The target was a bacterial SnoaL-like domain-containing protein, possibly a single domain of a larger chain. The site was a largely helical surface near its N-terminus, bordered by strands and loops, and the binder was a nanobody. All structures and binding effects described here were computed, and none was measured.

Target sequence: MTDEQLLGIWNTYQDAWADVPVGERERLLAASVAADVVYTNPLNEGQGLGNLVKHVGGFQVQFPGAHFRTNKLLVQHGQLLAEWTMFNRDGSEFLTAHSYARFNEQGLLVHLAGFWKT

Starting nanobody: EVQLVESGGGLVQPGGSLRLSCAASGFTISSYHMAWFRQAPGKEREFVAESQLNRPPVYGASVVGRFTMSRDDSKNTVYLQMNSLRAEDTAVYYCAAIDPKTGRTYNRYWGQGTLVTVSS

Predicted complex (target, then binder):
């Protein structure tokens, strides 16, 4: 896959964290993330697409209306490093953080690691 | 005058198979991601499958391995082949078109749905 296609997969994944209906969240994650995904971040860690769907959905309960923007993305050898900003519902910036991710051979995100200060 | 018309629903026994169709008019599906969703009584609408423009179809966790989505751009139609049906597959199945350019706008066009009942 090209870098543009991998960026598109990352953006699809990022959109799933926004305030979207449950079925749309399921669609966005199924289209971007591998069934055997492993994920870690300061708030949680786990594995499996089903668990990730629940984790992402639970985020909107804690931060209603939050949404995200990727500021910078570097891709090499099926790996990605992202800088992104979380916004409050009103559009003000909440925090900027970083993620590492790895794609499997099918171009789906199979490892996700987020880094920010708690 | 955009329309999506689902068909092929019906009553089927557990373990059986059924093939749904969704015919589009007023637009061409060749420029859209096409998807199936379903809704059982009293439940939220659930993702079933999506046919993407340059990639293999993707499936919801509850149907992966049992359902196969396909499209025929020349007939402006998408299909959902449902195998190994279970009682929990009982729902109204909806077809949807998703504009790939917006990324965030989903299910802009919806059909009226077709009922699938899986029952002994």
């Amino acid at each position: 896959m090209t870098d543009e296609q991998l960026l598109g997969i990352w953006n699809t994944y990022q959109d799933a964290w926004a305030d979207v209906p449950v079925g749309e969240r399921e669609r966005l994650l199924a289209a971007s993330v591998a069934a055997d995904v492993v994920y870690t971040n300061p708030l949680n860690e786990g594995q499996g697409l089903g668990n990730l769907v629940k984790h992402v959905g639970g985020f909107q309960v804690q931060f209603p209306g939050a949404h995200f923007r990727t500021n910078k993305l570097l891709v090499q050898h099926g790996q990605l490093l992202a800088e992104w900003t979380m916004f409050n519902r009103d559009g003000s910036e909440f925090l900027t953080a970083h993620s590492y991710a790895r794609f499997n051979e099918q171009g789906l995100l199979v490892h996700l690691a987020g880094f920010w200060k708690t | 005058e955009v329309q999506l018309v689902e068909s092929g629903g019906g009553l089927v026994q557990p373990g059986g198979s059924l093939r749904l169709s969704c015919a589009a008019s007023g637009f061409t599906i060749s420029s859209y991601h096409m998807a199936w969703f379903r809704q059982a009584p009293g439940k939220e609408r659930e993702f079933v499958a999506e046919s993407q423009l340059n990639r293999p179809p993707v499936y919801g966790a509850s149907v992966v391995g049992r359902f196969t989505m396909s499209r025929d751009d020349s007939k402006n139609t998408v299909y959902l082949q449902m195998n190994s049906l279970r009682a929990e597959d009982t729902a109204v199945y909806y077809c949807a078109a998703i504009d790939p350019k917006t990324g965030r706008t989903y299910n802009r066009y919806w059909g009226q749905g077709t009922l699938v009942t899986v029952s002994s």

Numbering ran sequentially along each chain, without an antibody scheme. In the starting model, target Arg27 formed a salt bridge with binder Glu50 and lay against binder Phe37, Phe47 and Ile98. A second salt bridge joined binder Arg104 to target Asp15. Each step made replacements in the incumbent, the best nanobody so far, and these were kept only if the prediction improved.

The first step, V58F in CDR2, underperformed in silico. Valine had rested against target Ala30. The larger ring also reached Ala31, but binder Phe47 lost its packing with target Glu26 and Ala30, suggesting that the added bulk disturbed a neighbor.

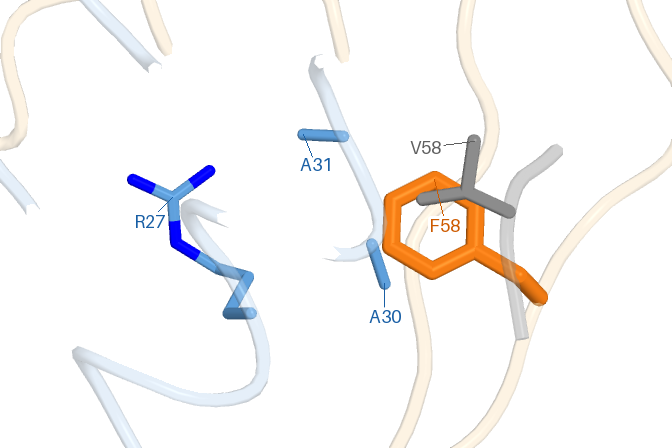
V58F is shown with target Arg27, Ala30 and Ala31, with the old side chain gray, the new one orange and target residues blue. Each close-up shows one of several predicted models, with close polar atoms joined by dashes; the text follows the consensus of the predictions, so the two can differ.

E50K, also in CDR2, came out far behind. Glutamate had paired with target Arg27, whereas the lysine variant could not be placed reliably. Putting a positive charge opposite arginine probably turned attraction into repulsion.

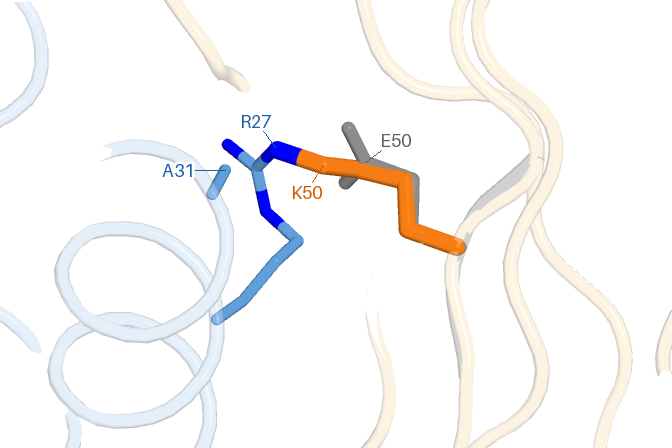
E50K is overlaid on the earlier pose beside target Arg27 and Ala31.

The CDR3 pair Y106L and R108H was superior by the score and became the incumbent. Binder Tyr106 had only grazed target Glu24 and Arg27, and neither new residue made a lasting contact. Binder Arg104 also lost its packing against target Asp15, so the contacts did not explain the gain.

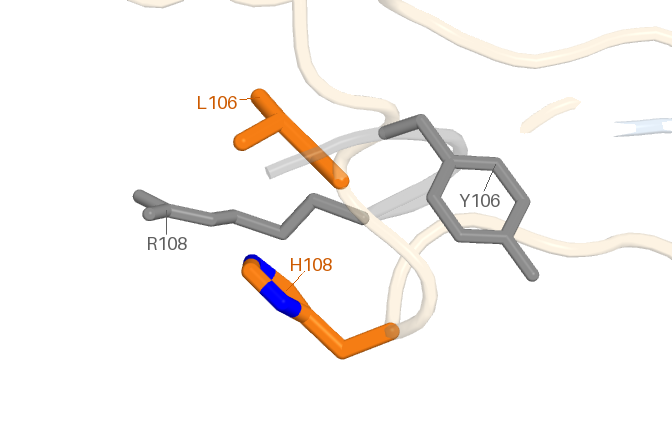
Y106L and R108H are shown with the old binder overlaid on the new pose.

E50M with R104N in CDR3 underperformed heavily. Methionine still lay against target Arg27 but offered no charge, while asparagine gave up the bridge to target Asp15 and merely brushed Glu24 and Arg27. The lost charge pairs were a likely cause, though their shares could not be separated.

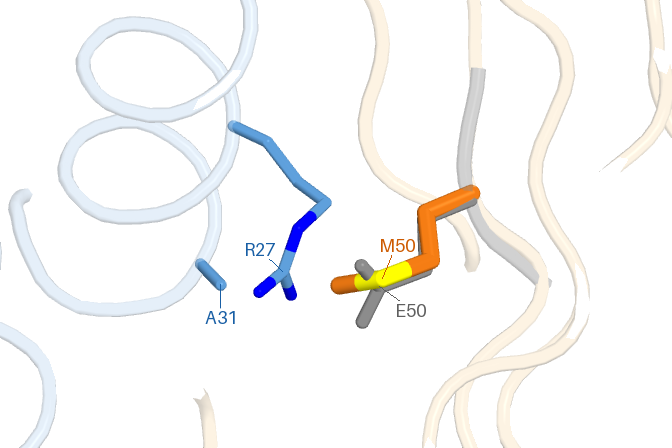
E50M is shown with target Arg27 and Ala31.

R55L in CDR2 was far inferior by the score. In this incumbent, arginine only skimmed target Ile9, Ala31 and Gln106 through Leu108, and leucine kept just a light touch on Gln106. Such faint contacts did not account for so large a loss.

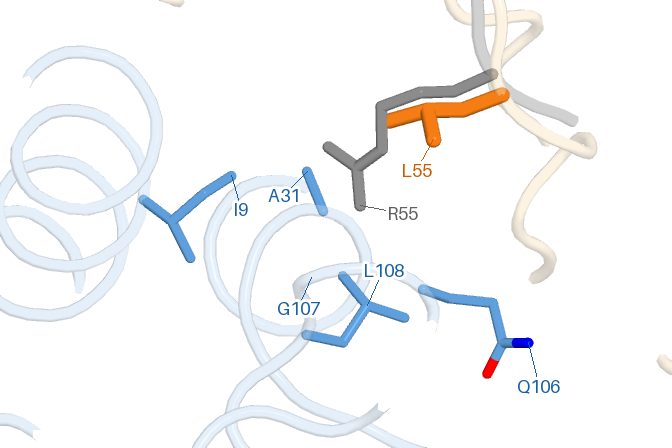
R55L appears among target Ile9, Ala31, Gln106, Gly107 and Leu108.

L106Y came out ahead and was kept. The restored tyrosine settled against target Pro21 and Glu24, where leucine had found no stable partner, and binder His108 gained a hydrogen bond to Glu24. A broad aromatic face plausibly suited the proline ring. The incumbent now differed from the start only by R108H, isolating that replacement as a predicted benefit.

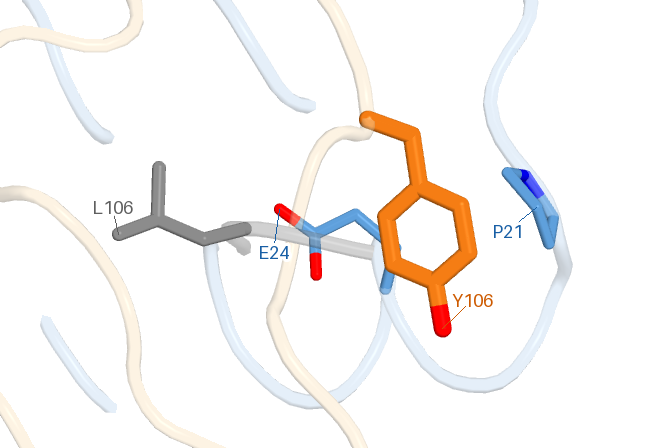
L106Y is shown near target Pro21 and Glu24, with the old binder overlaid.

H108Y finished about level, so histidine stayed. Tyrosine exchanged the hydrogen bond to target Glu24 for one to Arg27, while binder Tyr106 left target Pro21 and reached Asp15 and Leu28. The gains and losses apparently balanced.

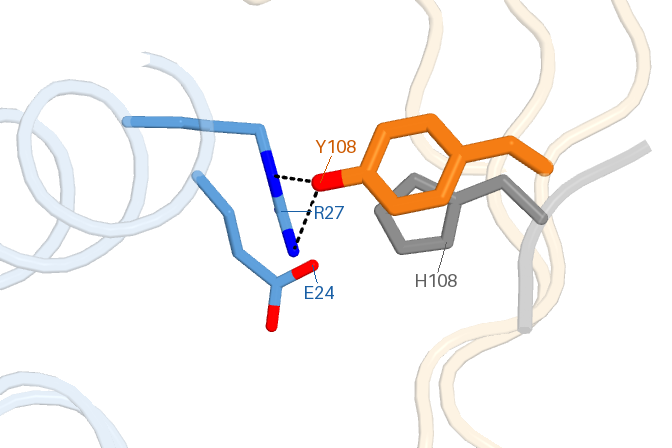
H108Y is shown with target Glu24 and Arg27.

Combining E50R with G103N in CDR3 left the design far behind in the prediction. Glutamate had bridged to target Arg27 and glycine had grazed Asp15, but the variant had no dependable binding geometry. Charge reversal was the likely culprit, given E50K, although G103N was not tested alone.

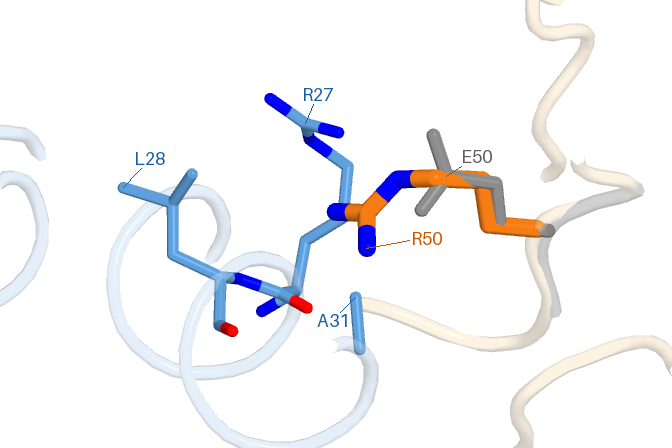
E50R is overlaid on the earlier pose beside target Arg27, Leu28 and Ala31.

R55Y with V58I greatly underperformed in silico. Isoleucine preserved valine's contacts with target Ala30 and Ala31. Tyrosine, however, lost the hydrogen bond that arginine now made to the Ala31 backbone and only brushed target Gln5. Together with R55L, this cast suspicion on the loss of arginine.

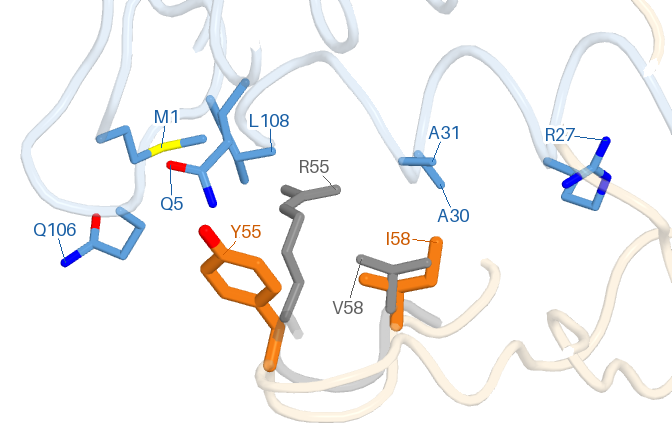
R55Y and V58I are shown with target residues including Gln5, Ala30 and Ala31.

I98K in CDR3 proved far inferior by the score. Isoleucine had supplied a nonpolar surface for target Arg27, and with lysine the complex could not be modelled with confidence. A positive charge beside that arginine was presumably unwelcome here too.

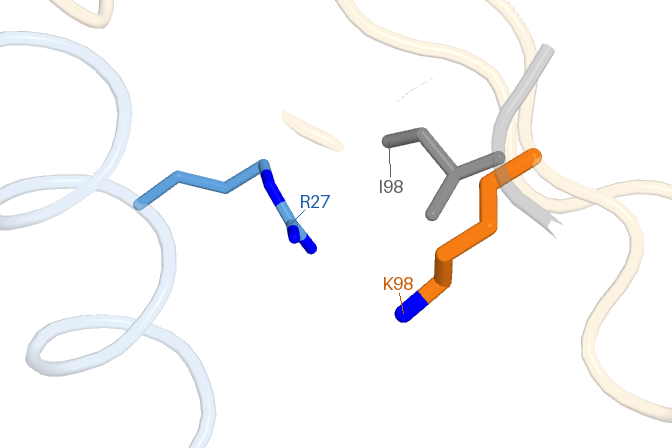
I98K is shown beside target Arg27.

R104L came out behind. Leucine still touched target Asp15 but could not reproduce arginine's salt bridge, suggesting that nonpolar contact was a poor substitute for pairing with the carboxylate.

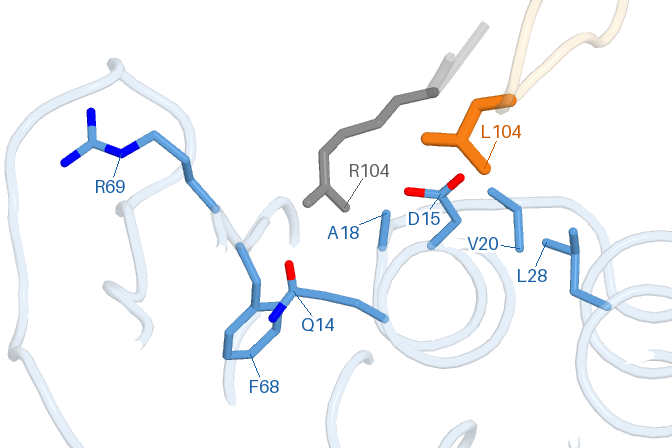
R104L is shown with target residues including Asp15, Phe68 and Arg69.

V58M with I98E underperformed by a wide margin. The original residues had covered target Ala30, Ala31 and Arg27, whereas the variant's placement was uncertain. An extra acid near Arg27 was thus no guarantee of improvement, though either replacement could have caused the loss.

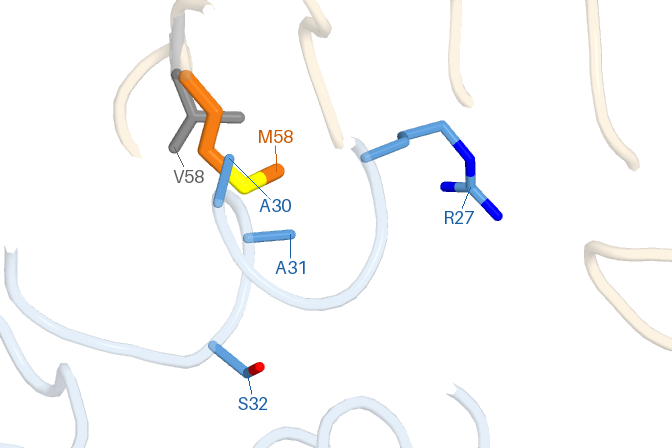
V58M is overlaid on the earlier pose near target Arg27, Ala30, Ala31 and Ser32.

H108K was inferior by the score. Histidine's hydrogen bond to target Glu24 disappeared, lysine found no lasting partner, and binder Tyr106 slipped off target Pro21. Since arginine had also trailed histidine while tyrosine matched it, a polar ring seemed more useful here than a flexible cation.

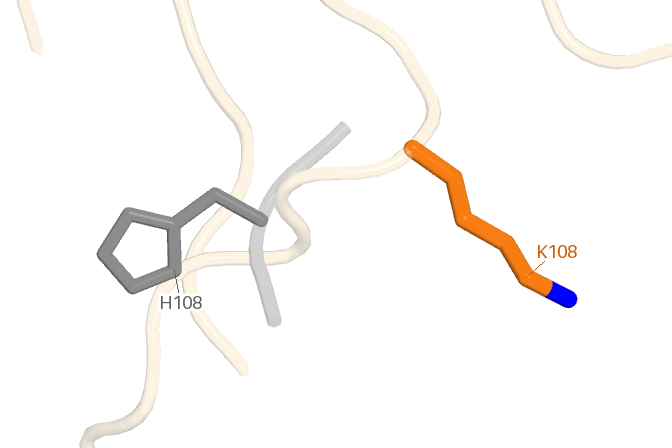
H108K is shown with the old binder overlaid on the new pose.

R104G with Y106L fell behind in the prediction. Glycine surrendered the salt bridge to target Asp15, and leucine lost the packing against target Pro21 and Glu24. Earlier single replacements at these positions suggested that both losses contributed.

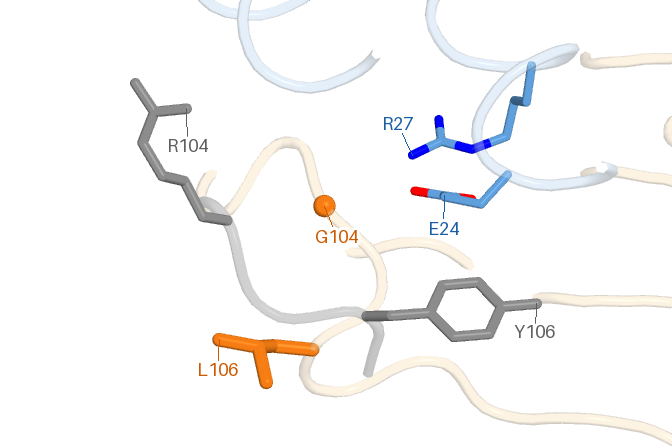
R104G and Y106L are shown near target Glu24 and Arg27, with the old binder overlaid.

G103R outperformed the incumbent in silico and was carried forward. Glycine had scarcely reached target Asp15, whereas arginine formed a salt bridge with it and lay along Asn11, one helical turn away. Binder Arg104 kept its own bridge, so the gain probably came from engaging the same acid more fully.

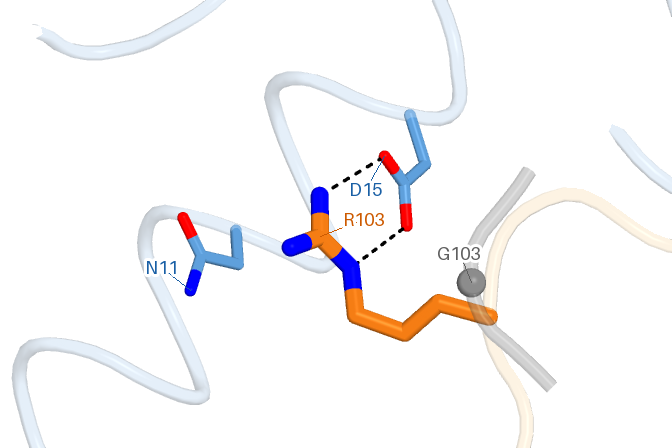
G103R is shown with target Asn11 and Asp15.

V58A roughly tied with the incumbent and was not kept. Alanine retained contact with target Ala30 but lost Ala31, which binder Gln52 now contacted, perhaps in compensation. Binder Arg55 also lost its hydrogen bond to the target backbone, hinting that this bond alone did not explain arginine's value.

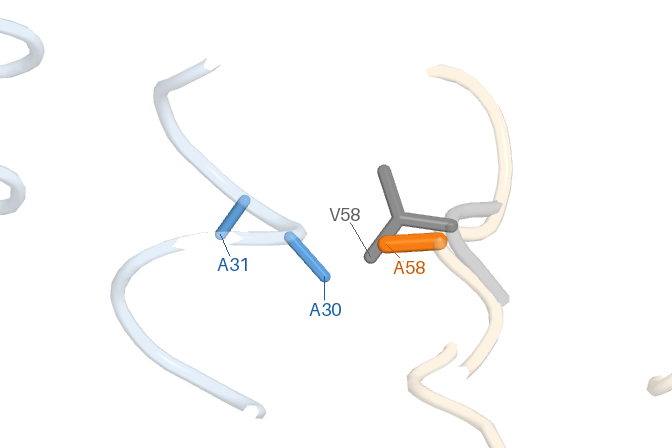
V58A is shown with target Ala30 and Ala31.

R104M with H108Y underperformed. Methionine lost both the salt bridge to target Asp15 and a hydrogen bond that arginine now made to the backbone of target Phe68. Tyrosine kept histidine's partner, target Glu24, and added a hydrogen bond to Arg27. Because H108Y had been neutral in an earlier incumbent, R104M was the likelier cause.

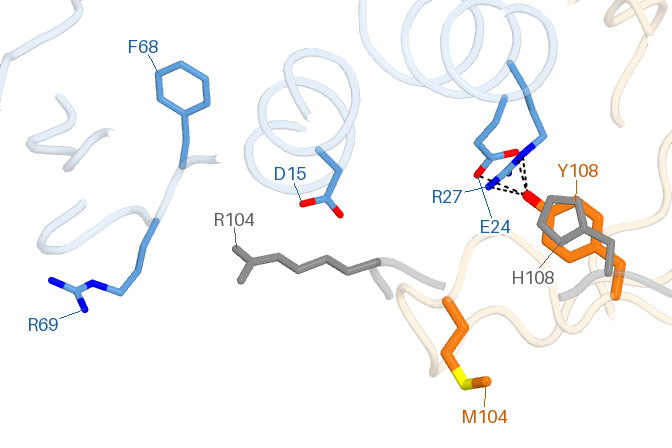
R104M and H108Y are shown with target Asp15, Glu24, Arg27, Phe68 and Arg69.

R103Y came out behind in the prediction. Tyrosine left arginine's partners, target Asn11 and Asp15, to lie against Thr12, Arg27 and Leu28, with a hydrogen bond to Arg27. Binder Arg104 also lost its bond to target Phe68. The new packing apparently could not make up for the lost polar interactions.

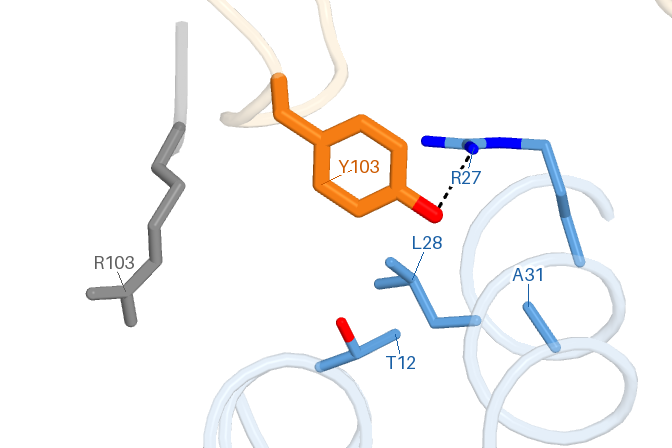
R103Y is shown near target Thr12, Arg27, Leu28 and Ala31, with the old binder overlaid.

Y106W was about equal by the score, and tyrosine remained. Both rings rested against target Pro21 and Glu24, consistent with a patch that accepted either aromatic surface.

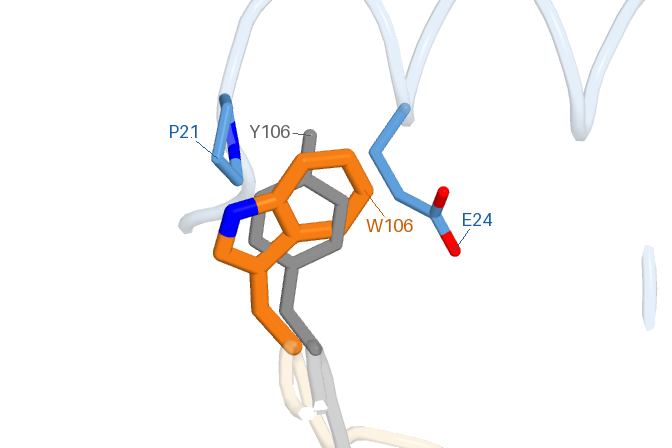
Y106W is shown with target Pro21 and Glu24.

The best design overall carried G103R and R108H. It came out far ahead of the starting nanobody in the prediction, and its interface was modelled with confidence.

Final sequence: EVQLVESGGGLVQPGGSLRLSCAASGFTISSYHMAWFRQAPGKEREFVAESQLNRPPVYGASVVGRFTMSRDDSKNTVYLQMNSLRAEDTAVYYCAAIDPKTRRTYNHYWGQGTLVTVSS

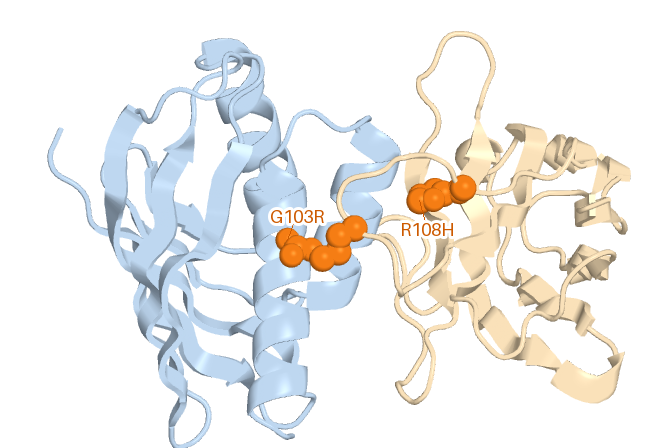
The final complex shows the target in pale blue and the binder in pale orange, with the G103R and R108H side chains as orange spheres.

Taken together, the predictions favored a binder that surrounded target Arg27 with an acid, Glu50, and the nonpolar side chains of Phe37, Phe47 and Ile98, although the phenylalanines were never varied. Target Asp15 was best met by arginines at binder positions 103 and 104. Binder Arg55 was also preferred, for reasons its contacts left unclear.

Around these anchors, the predictions favored a small nonpolar residue at binder position 58, facing target Ala30 and Ala31, and an aromatic ring at binder position 106, facing target Pro21 and Glu24. Binder position 108 did best with a hydrogen-bonding ring, histidine or tyrosine. The binder changes to avoid were a positive charge at 50 or 98, removal of the arginines at 55, 103 or 104, a bulky ring at 58, and a long cationic side chain at 108.